# Interface edits in a nanobody designed against a TfoX C-terminal domain

The target is a TfoX C-terminal domain-containing protein from Alphaproteobacteria.

Target sequence: MPSPVSTIRNLGPAMEAAFARVDINSAEELRDLGADAAYARLLENGQRPHFIGYYVIVMGLQGRPWNDCKGEEKKALRKRFDALKAAHMDVGLSELEKILDEIGVRR

Starting nanobody, numbered sequentially along the chain: QVQLQESGGGLVQPGGSLRLSCAASGSIDDGTAAGWYRQAPGKQREPVAISWGVGEAAYAEPVKGRFTISRDNAQNKVYLQMNSLKPEDTAVYYCWLYDEETGRESWGQGTQVTVSS

Backbone model:
């Protein structure tokens, strides 16, 4: 039987529901994808970015409490988070801009 | 810079409930994470619960299913509902705020929770 996402350390029903909206429905699926690919799906689906939400997932997949995220590791995770935002956050806006261009509405 | 004041601690029997409140002197919004930590005698301060965004939350394993964090941004308050309390929950509980944009943390002075027969 697939394990619920909420069996992953740190993660609870709210994160489980968020991942279900992007077709990540088990802990096994989430582990297979990894934190960055999974978070990218959340961003592309319109989830507002929160750094804490990101590193809670990263730490949880490593079996660690979220407050282990500190010092140089936190700085490195911040850089990863910012890169995810830059690459994935505006996907919905880009798609809207493409639609507007196709129907001849100004961008 | 934000001052935090906890309340609601006290002595309670095992199996009982308490609701902690934390009043913040400044505004809390969607960019403000909020949380509770605790420190038992002779132990390191450990995370209990955090909340961010519009209601996302994470919980430490010992309290999952028993504790619920919530917040009222309009009143600048953070809450921790603690059910099914056990003696190992005995600790000083600290309110914590974190500004996600600046990285600034704010801590309360703590409120004592004692779970004993």
């Amino acid at each position: 039987m697939p394990s619920p996402v909420s069996t992953i350390r740190n993660l609870g029903p709210a994160m489980e529901a968020a991942f279900a909206r992007v077709d990540i429905n088990s802990a096994e699926e989430l582990r297979d994808l990894g934190a960055d690919a999974a978070y990218a799906r959340l961003l592309e689906n319109g989830q507002r970015p929160h750094f804490i939400g990101y590193y809670v997932i990263v730490m949880g997949l490593q079996g660690r409490p979220w407050n282990d995220c500190k010092g140089e590791e936190k700085k490195a995770l911040r850089k990863r988070f910012d890169a995810l935002k830059a690459a994935h956050m505006d996907v919905g806006l880009s798609e809207l801009e493409k639609i507007l261009d196709e129907i001849g509405v100004r961008r | 810079q934000v001052q935090l004041q906890e309340s609601g601690g006290g002595l309670v029997q095992p199996g009982g409930s308490l609701r902690l409140s934390c009043a913040a002197s400044g505004s809390i919004d969607d960019g403000t994470a909020a949380g509770w930590y605790r420190q038992a005698p002779g132990k390191q301060r450990e995370p209990v619960a955090i909340s961010w965004g519009v209601g996302e939350a994470a919980y430490a394993e010992p309290v999952k299913g028993r504790f619920t964090i919530s917040r009222d941004n309009a009143q600048n308050k953070v809450y921790l509902q603690m059910n099914s309390l056990k003696p190992e929950d005995t600790a000083v509980y600290y309110c914590w705020l974190y500004d996600e944009e600046t990285g600034r943390e704010s801590w309360g002075q703590g409120t004592q929770v004692t779970v004993s027969s």

All structures and effects on binding are computational predictions, not measurements.

## CDR2 and neighbouring CDR3 positions

The first design carries G53Y, at a CDR2 glycine that only grazes target His50. Predicted affinity worsens, and the starting nanobody remains the running best. The tyrosine lies against target Arg48 and His50, and the backbone of binder Trp52 gains a hydrogen bond to that histidine. These added contacts do not explain the decline.

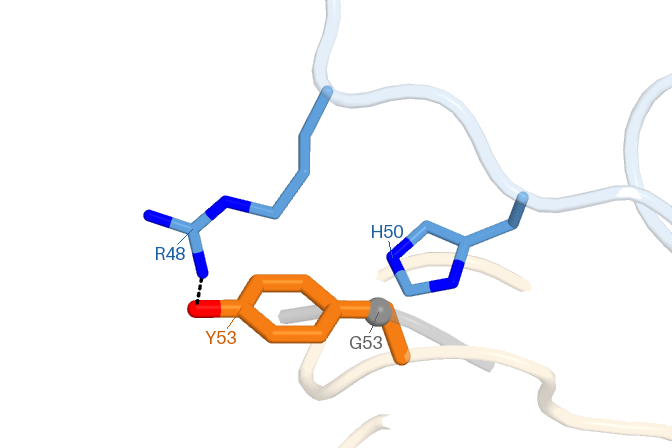
G53Y beside target Arg48 and His50, with the old residue in gray, the new one in orange and target residues in blue. Here and below, any dashes link polar atoms that lie close in one sampled model; a bond that most other predictions lack is treated as absent in the text.

A58D replaces a CDR2 alanine nestled against target Asn10, Val56 and Trp66. The edit is predicted to be strongly affinity-reducing and is dropped. No reliable binding pose emerges, plausibly because a carboxylate is costly to bury beside valine and tryptophan.

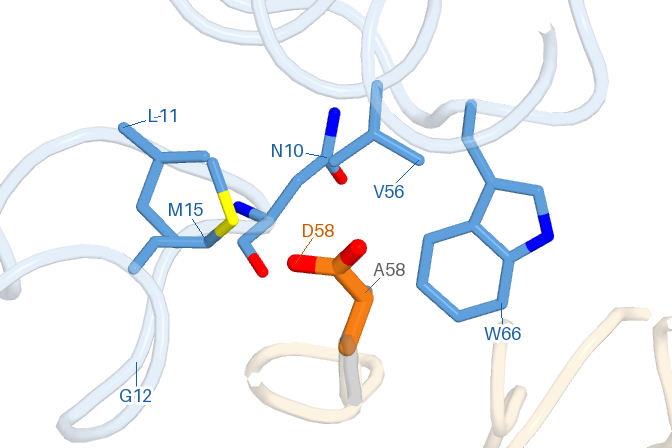
A58D overlaid on the earlier pose, among target residues including Asn10, Val56 and Trp66.

E56R+Y98R alters two loops. Binder Glu56 in CDR2 contacts target Met15 and hydrogen-bonds to target Gln47, while binder Tyr98 in CDR3 rests on target Ile52. Modelled binding strength seems far lower than for the running best, and the nanobody cannot be placed with confidence. Positive charges may be unwelcome beside these nonpolar side chains, but the effects of the two edits cannot be separated.

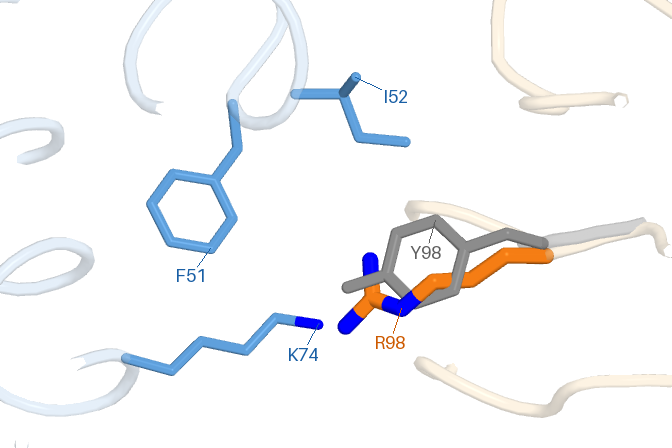
Y98R overlaid on the earlier pose, near target Phe51, Ile52 and Lys74.

A58I puts a branched hydrocarbon where alanine meets target Asn10, Val56 and Trp66. For predicted binding it is about neutral, and it is not kept. The pose shifts, and the isoleucine retains only Trp66. Binder Glu56 trades its hydrogen bond to target Gln47 for contacts with target Gly12 and Ala14, while binder Trp52 and Glu61 lose target Val56 and Arg9, respectively. The extra bulk appears to be absorbed by moving the nanobody.

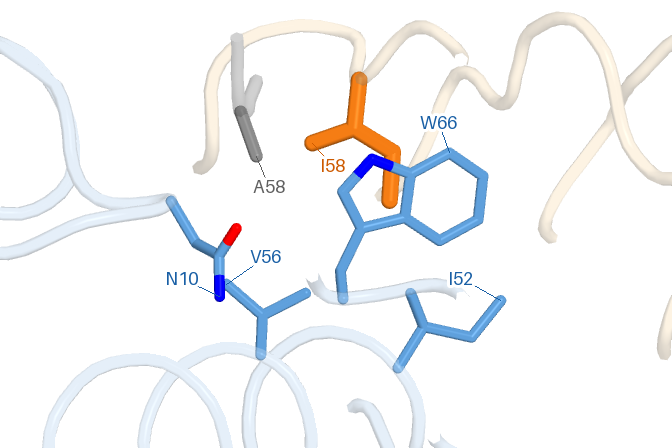
A58I with target Asn10, Ile52, Val56 and Trp66.

A57S adds a hydroxyl to a CDR2 alanine that just brushes target Asn10 and Ala14. Computed affinity stays roughly level with the running best, which is unchanged. The serine makes no lasting target contact, although binder Ala33 and Trp96 now reach target Ile52. A small side chain here probably contributes little directly.

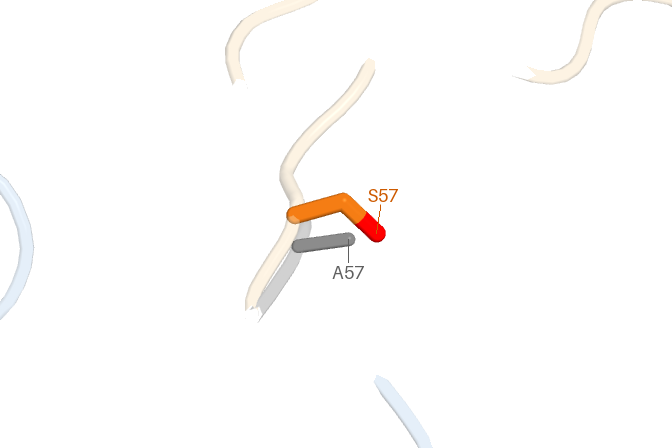
A57S, with no target residue close enough to be drawn.

A57L+E100L changes the same peripheral alanine together with a CDR3 glutamate that leans on target His50 and hydrogen-bonds to it. With both leucines in place, predicted binding falls sharply, and no dependable pose is found. A leucine side chain cannot supply the glutamate's hydrogen bond, but added bulk at binder position 57 may also contribute.

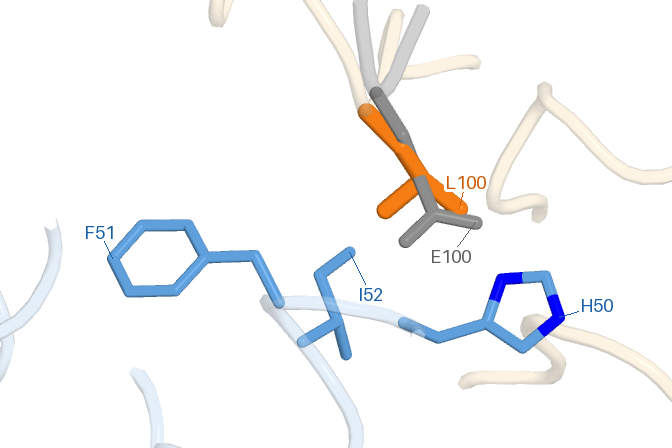
E100L overlaid on the earlier pose, beside target His50, Phe51 and Ile52.

## CDR2 around target Ile52, Val56 and Trp66

I50W enlarges a CDR2 isoleucine that sits against target Trp66. Predicted affinity worsens greatly, so the isoleucine stays. The variant has no well-defined pose, which suggests that the space beside the target tryptophan suits a compact aliphatic group better than a second indole.

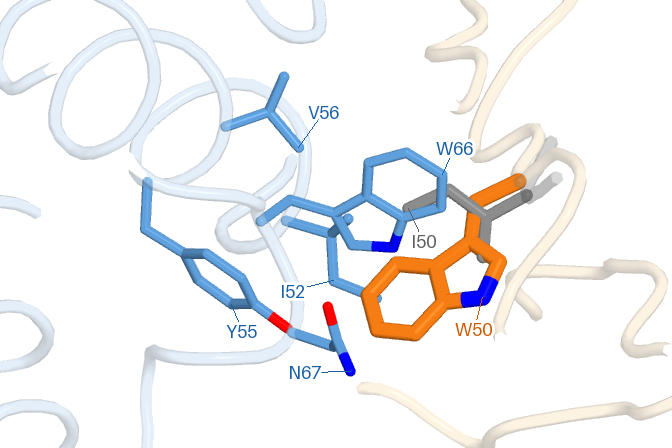
I50W with target Ile52, Tyr55, Val56, Trp66 and Asn67.

G55S+A58T edits a CDR2 glycine in marginal contact with target Ala14, along with the alanine facing target Asn10, Val56 and Trp66. The pair is computed to be strongly affinity-reducing and is discarded. Its placement on the target is uncertain. Threonine may crowd a snug, largely nonpolar site, or serine may restrict a loop shape that glycine allows.

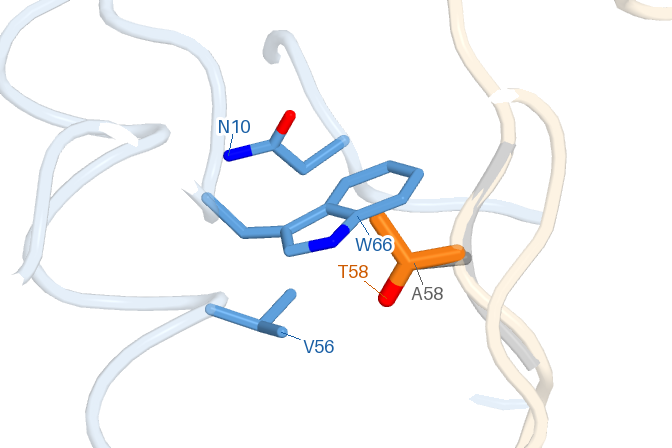
A58T overlaid on the earlier pose, with target Asn10, Val56 and Trp66.

W52T shrinks the CDR2 tryptophan that spans target Met15, His50, Ile52, Gly53 and Val56. Expected binding strength is far lower than for the running best, and no convincing complex is obtained. Threonine is presumably much too small to cover this broad, mostly hydrophobic surface.

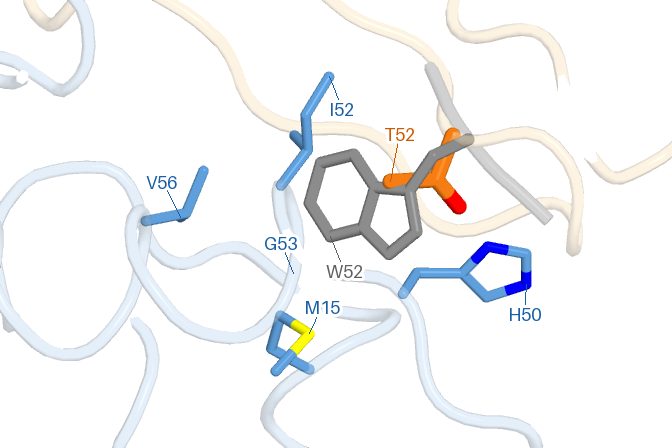
W52T overlaid on the earlier pose, facing target Met15, His50, Ile52, Gly53 and Val56.

W52F offers the same target patch a smaller aromatic ring. For predicted binding the edit is harmful, though less so than threonine, and tryptophan is retained. The pose is again unreliable. The order of tryptophan, then phenylalanine, then threonine suggests that the area of the flat side chain matters, with a single ring replacing only part of what the indole provides.

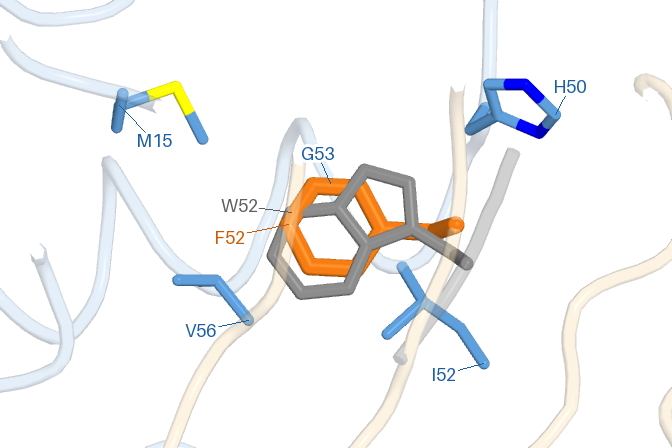
W52F with target Met15, His50, Ile52, Gly53 and Val56.

A57I returns to the alanine at the fringe of target Asn10 and Ala14. Modelled affinity falls relative to the running best. The isoleucine finds no stable partner. Binder Ile50 and Trp96 gain target Ile52, and binder Tyr98 gains target Phe51, but binder Trp52, Glu56 and Ala58 lose their respective links to target Met15, Gln47 and Val56. Since serine is tolerated here, the likely cost is bulk that unsettles the neighbouring residues.

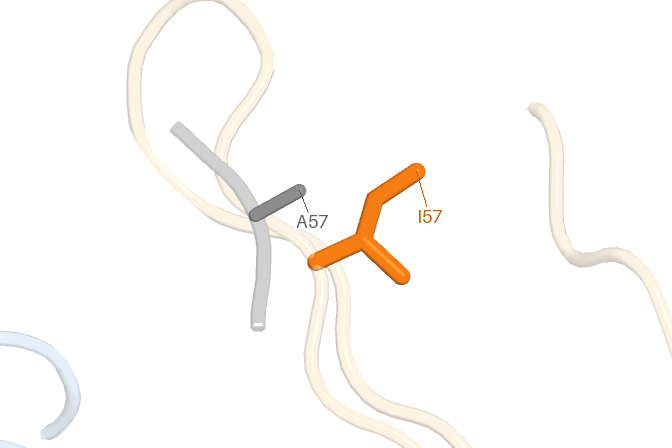
A57I, with no target residue near enough to appear.

A58F introduces an aromatic ring at the alanine bordered by target Asn10, Val56 and Trp66. With it in place, computed binding falls steeply, and the starting nanobody is still the running best. No trustworthy pose results. Isoleucine already comes with a shift of the nanobody, and the larger, rigid ring probably exceeds what such movement can accommodate.

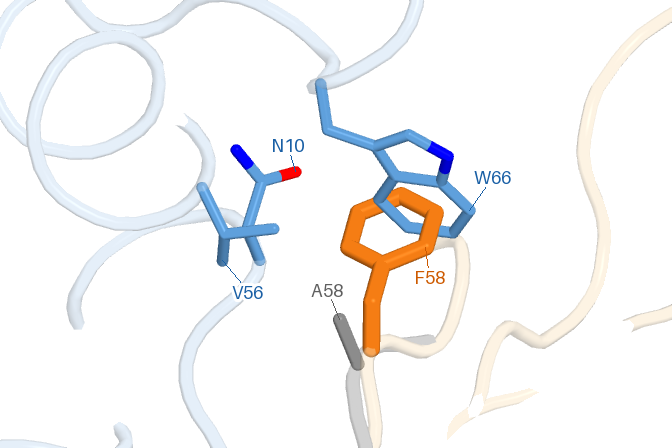
A58F overlaid on the earlier pose, against target Asn10, Val56 and Trp66.

## CDR3 and CDR1 at target His50 to Ile52

E100D shortens the CDR3 glutamate that touches and hydrogen-bonds to target His50. Predicted affinity improves, and this design becomes the running best. The aspartate lies against target His50 and Phe51 and accepts a hydrogen bond from the Phe51 backbone, while its own backbone bonds to target Arg78. Binder Ile50 and Trp96 take over from Tyr98 in contacting target Ile52. Target Phe51 lies at the start of a helix, where exposed backbone NH groups are natural partners for a carboxylate, which may account for the gain.

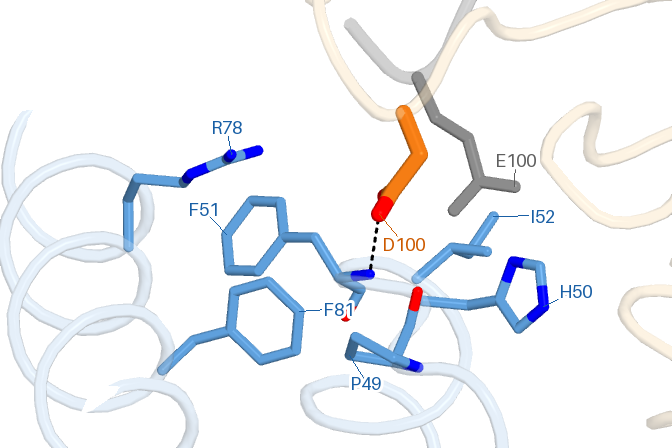
E100D among target residues including His50, Phe51, Ile52 and Arg78.

A33V, made on the E100D background, enlarges a CDR1 alanine in contact with target Ile52. The edit is predicted to be affinity-enhancing and is carried forward, making A33V+E100D the running best. Valine touches the same target residue and no new one. Its additional methyl groups probably fill the space against that isoleucine more completely.

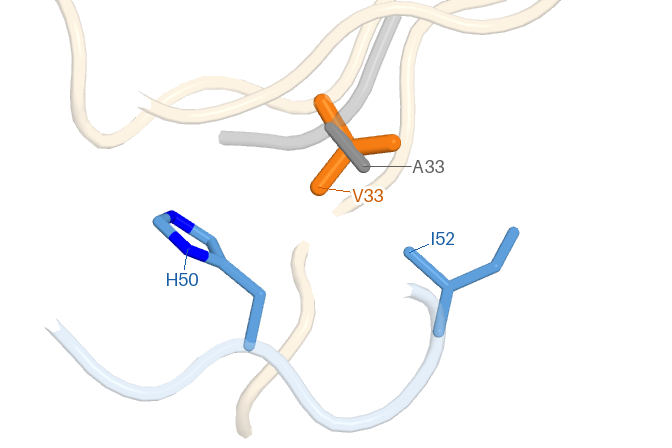
A33V beside target His50 and Ile52.

## Side chains across the CDR2 and CDR3 surface

E56D shortens the CDR2 glutamate, which in the running best rests on target Met15. Modelled binding strength is much lower, and the edit is rejected. The aspartate only skims target Ala14 and Gln47. Binder Trp52 also loses target Met15, and binder Glu61 and Asp100 lose their hydrogen bonds to the backbones of target Asn10 and Phe51. The position appears to need enough length to lay hydrocarbon against the methionine, which an identical charge cannot replace.

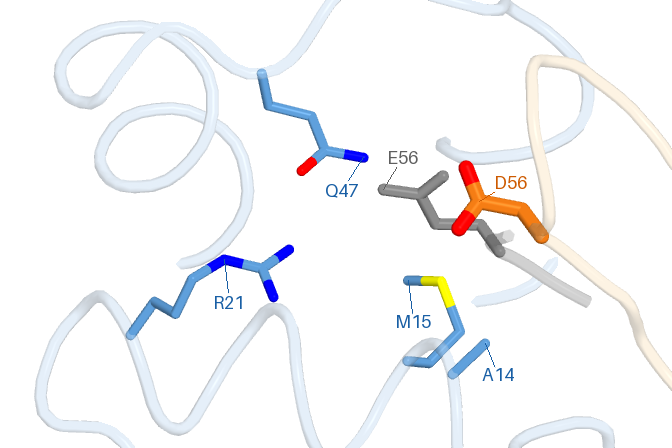
E56D with target Ala14, Met15, Arg21 and Gln47.

Y98V removes a CDR3 aromatic ring that now makes only glancing contact with target Lys74. For predicted binding the edit is harmful, and tyrosine stays. Valine has no persistent target contact, while binder Asp30 gains one with target Arg48. The contacts offer no clear explanation, although the tyrosine might help to shape its loop.

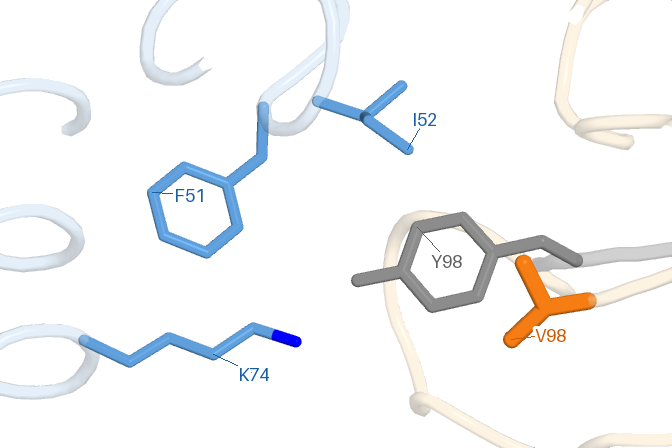
Y98V with target Phe51, Ile52 and Lys74.

G55R+D100S replaces the glycine at the edge of target Ala14 and the CDR3 aspartate. In the running best, that aspartate touches target Phe51, hydrogen-bonds to the backbones of target Phe51 and Ile52, and bonds through its own backbone to target Arg78. Computed affinity falls far below that of the running best, and the pose is unresolved. Either the missing carboxylate or a large cation in place of glycine could be responsible.

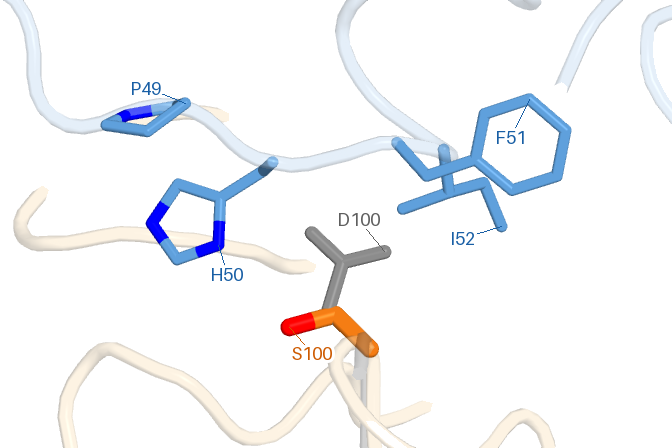
D100S beside target Pro49, His50, Phe51 and Ile52.

I50K puts a charge at the CDR2 isoleucine that now bridges target Ile52 and Trp66. With lysine in place, predicted binding drops sharply, and the edit is not kept. The nanobody adopts a different pose, in which the lysine keeps target Trp66 and hydrogen-bonds to target Asn67 but leaves target Ile52. Together with I50W, this points to a site that prefers a nonpolar side chain of moderate size.

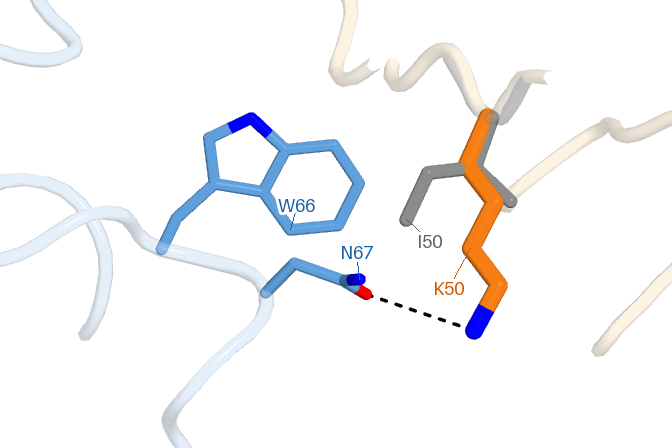
I50K near target Trp66 and Asn67, with the earlier binder overlaid on the new pose.

E56M+D100E exchanges the glutamate on target Met15 for methionine and restores glutamate where aspartate engages target Phe51, Ile52 and Arg78. Predicted affinity improves, and the design becomes the running best. Binder Met56 lies against target Met15, Ala18 and Gln47, a plausible fit for a long, flexible, nonpolar chain. Binder Glu100 gives up target Arg78 but keeps the hydrogen bonds to the Phe51 and Ile52 backbones and regains one to target His50. Neither edit is tested alone on this background, so the gain belongs to the pair.

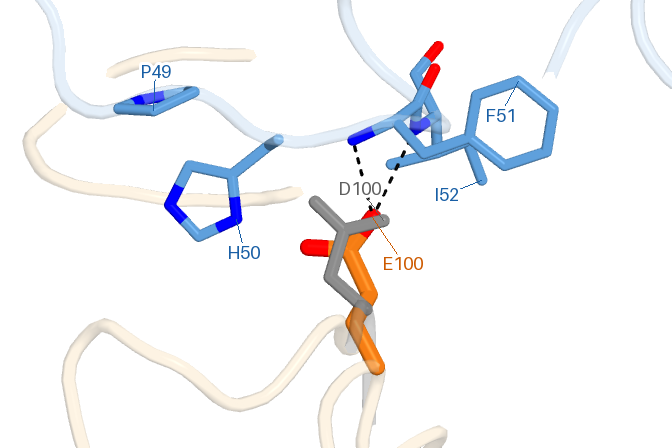
D100E with target Pro49, His50, Phe51 and Ile52.

## The interface as a whole

The best design overall is A33V+E56M, with binder position 100 back at its original glutamate. Its predicted binding is far better than that of the starting nanobody, and its interface is modelled with confidence.

Final sequence: QVQLQESGGGLVQPGGSLRLSCAASGSIDDGTVAGWYRQAPGKQREPVAISWGVGMAAYAEPVKGRFTISRDNAQNKVYLQMNSLKPEDTAVYYCWLYDEETGRESWGQGTQVTVSS

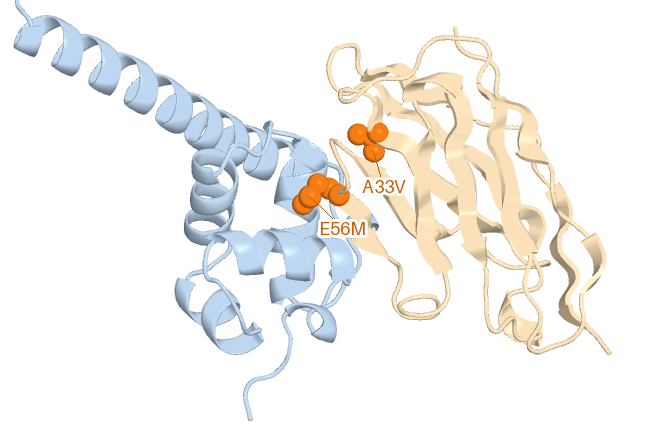
The final complex, with the target in pale blue, the binder in pale orange and the side chains changed by A33V+E56M as orange spheres.

The predictions favor a binder that covers the target's nonpolar Met15, Ile52, Val56 and Trp66 with closely fitted side chains. On the binder, this means a broad indole at position 52, a medium aliphatic group at 50, a small alanine at 58 and valine over alanine at 33. Position 56 appears to need a long side chain that reaches target Met15, with methionine in the best design.

Polar contacts surround this core. An acidic residue at binder position 100, either aspartate or glutamate depending on the background, engages the target backbone at Phe51 and Ile52. The framework also takes part, although its residues are not varied: binder Pro47 meets target Trp66 and Asn67, binder Glu61 meets target Arg9 and Asn10, and binder Lys64 hydrogen-bonds to the backbone of target Ser6, Ile8 and Leu11.

The predictions disfavor lysine or tryptophan at binder position 50, aspartate or phenylalanine at 58, smaller side chains at 52, 56 and 98, and added bulk at the peripheral positions 53 and 57. Both designs that replace binder Gly55 also fare poorly, but each carries a second edit, so the case for keeping that glycine is tentative.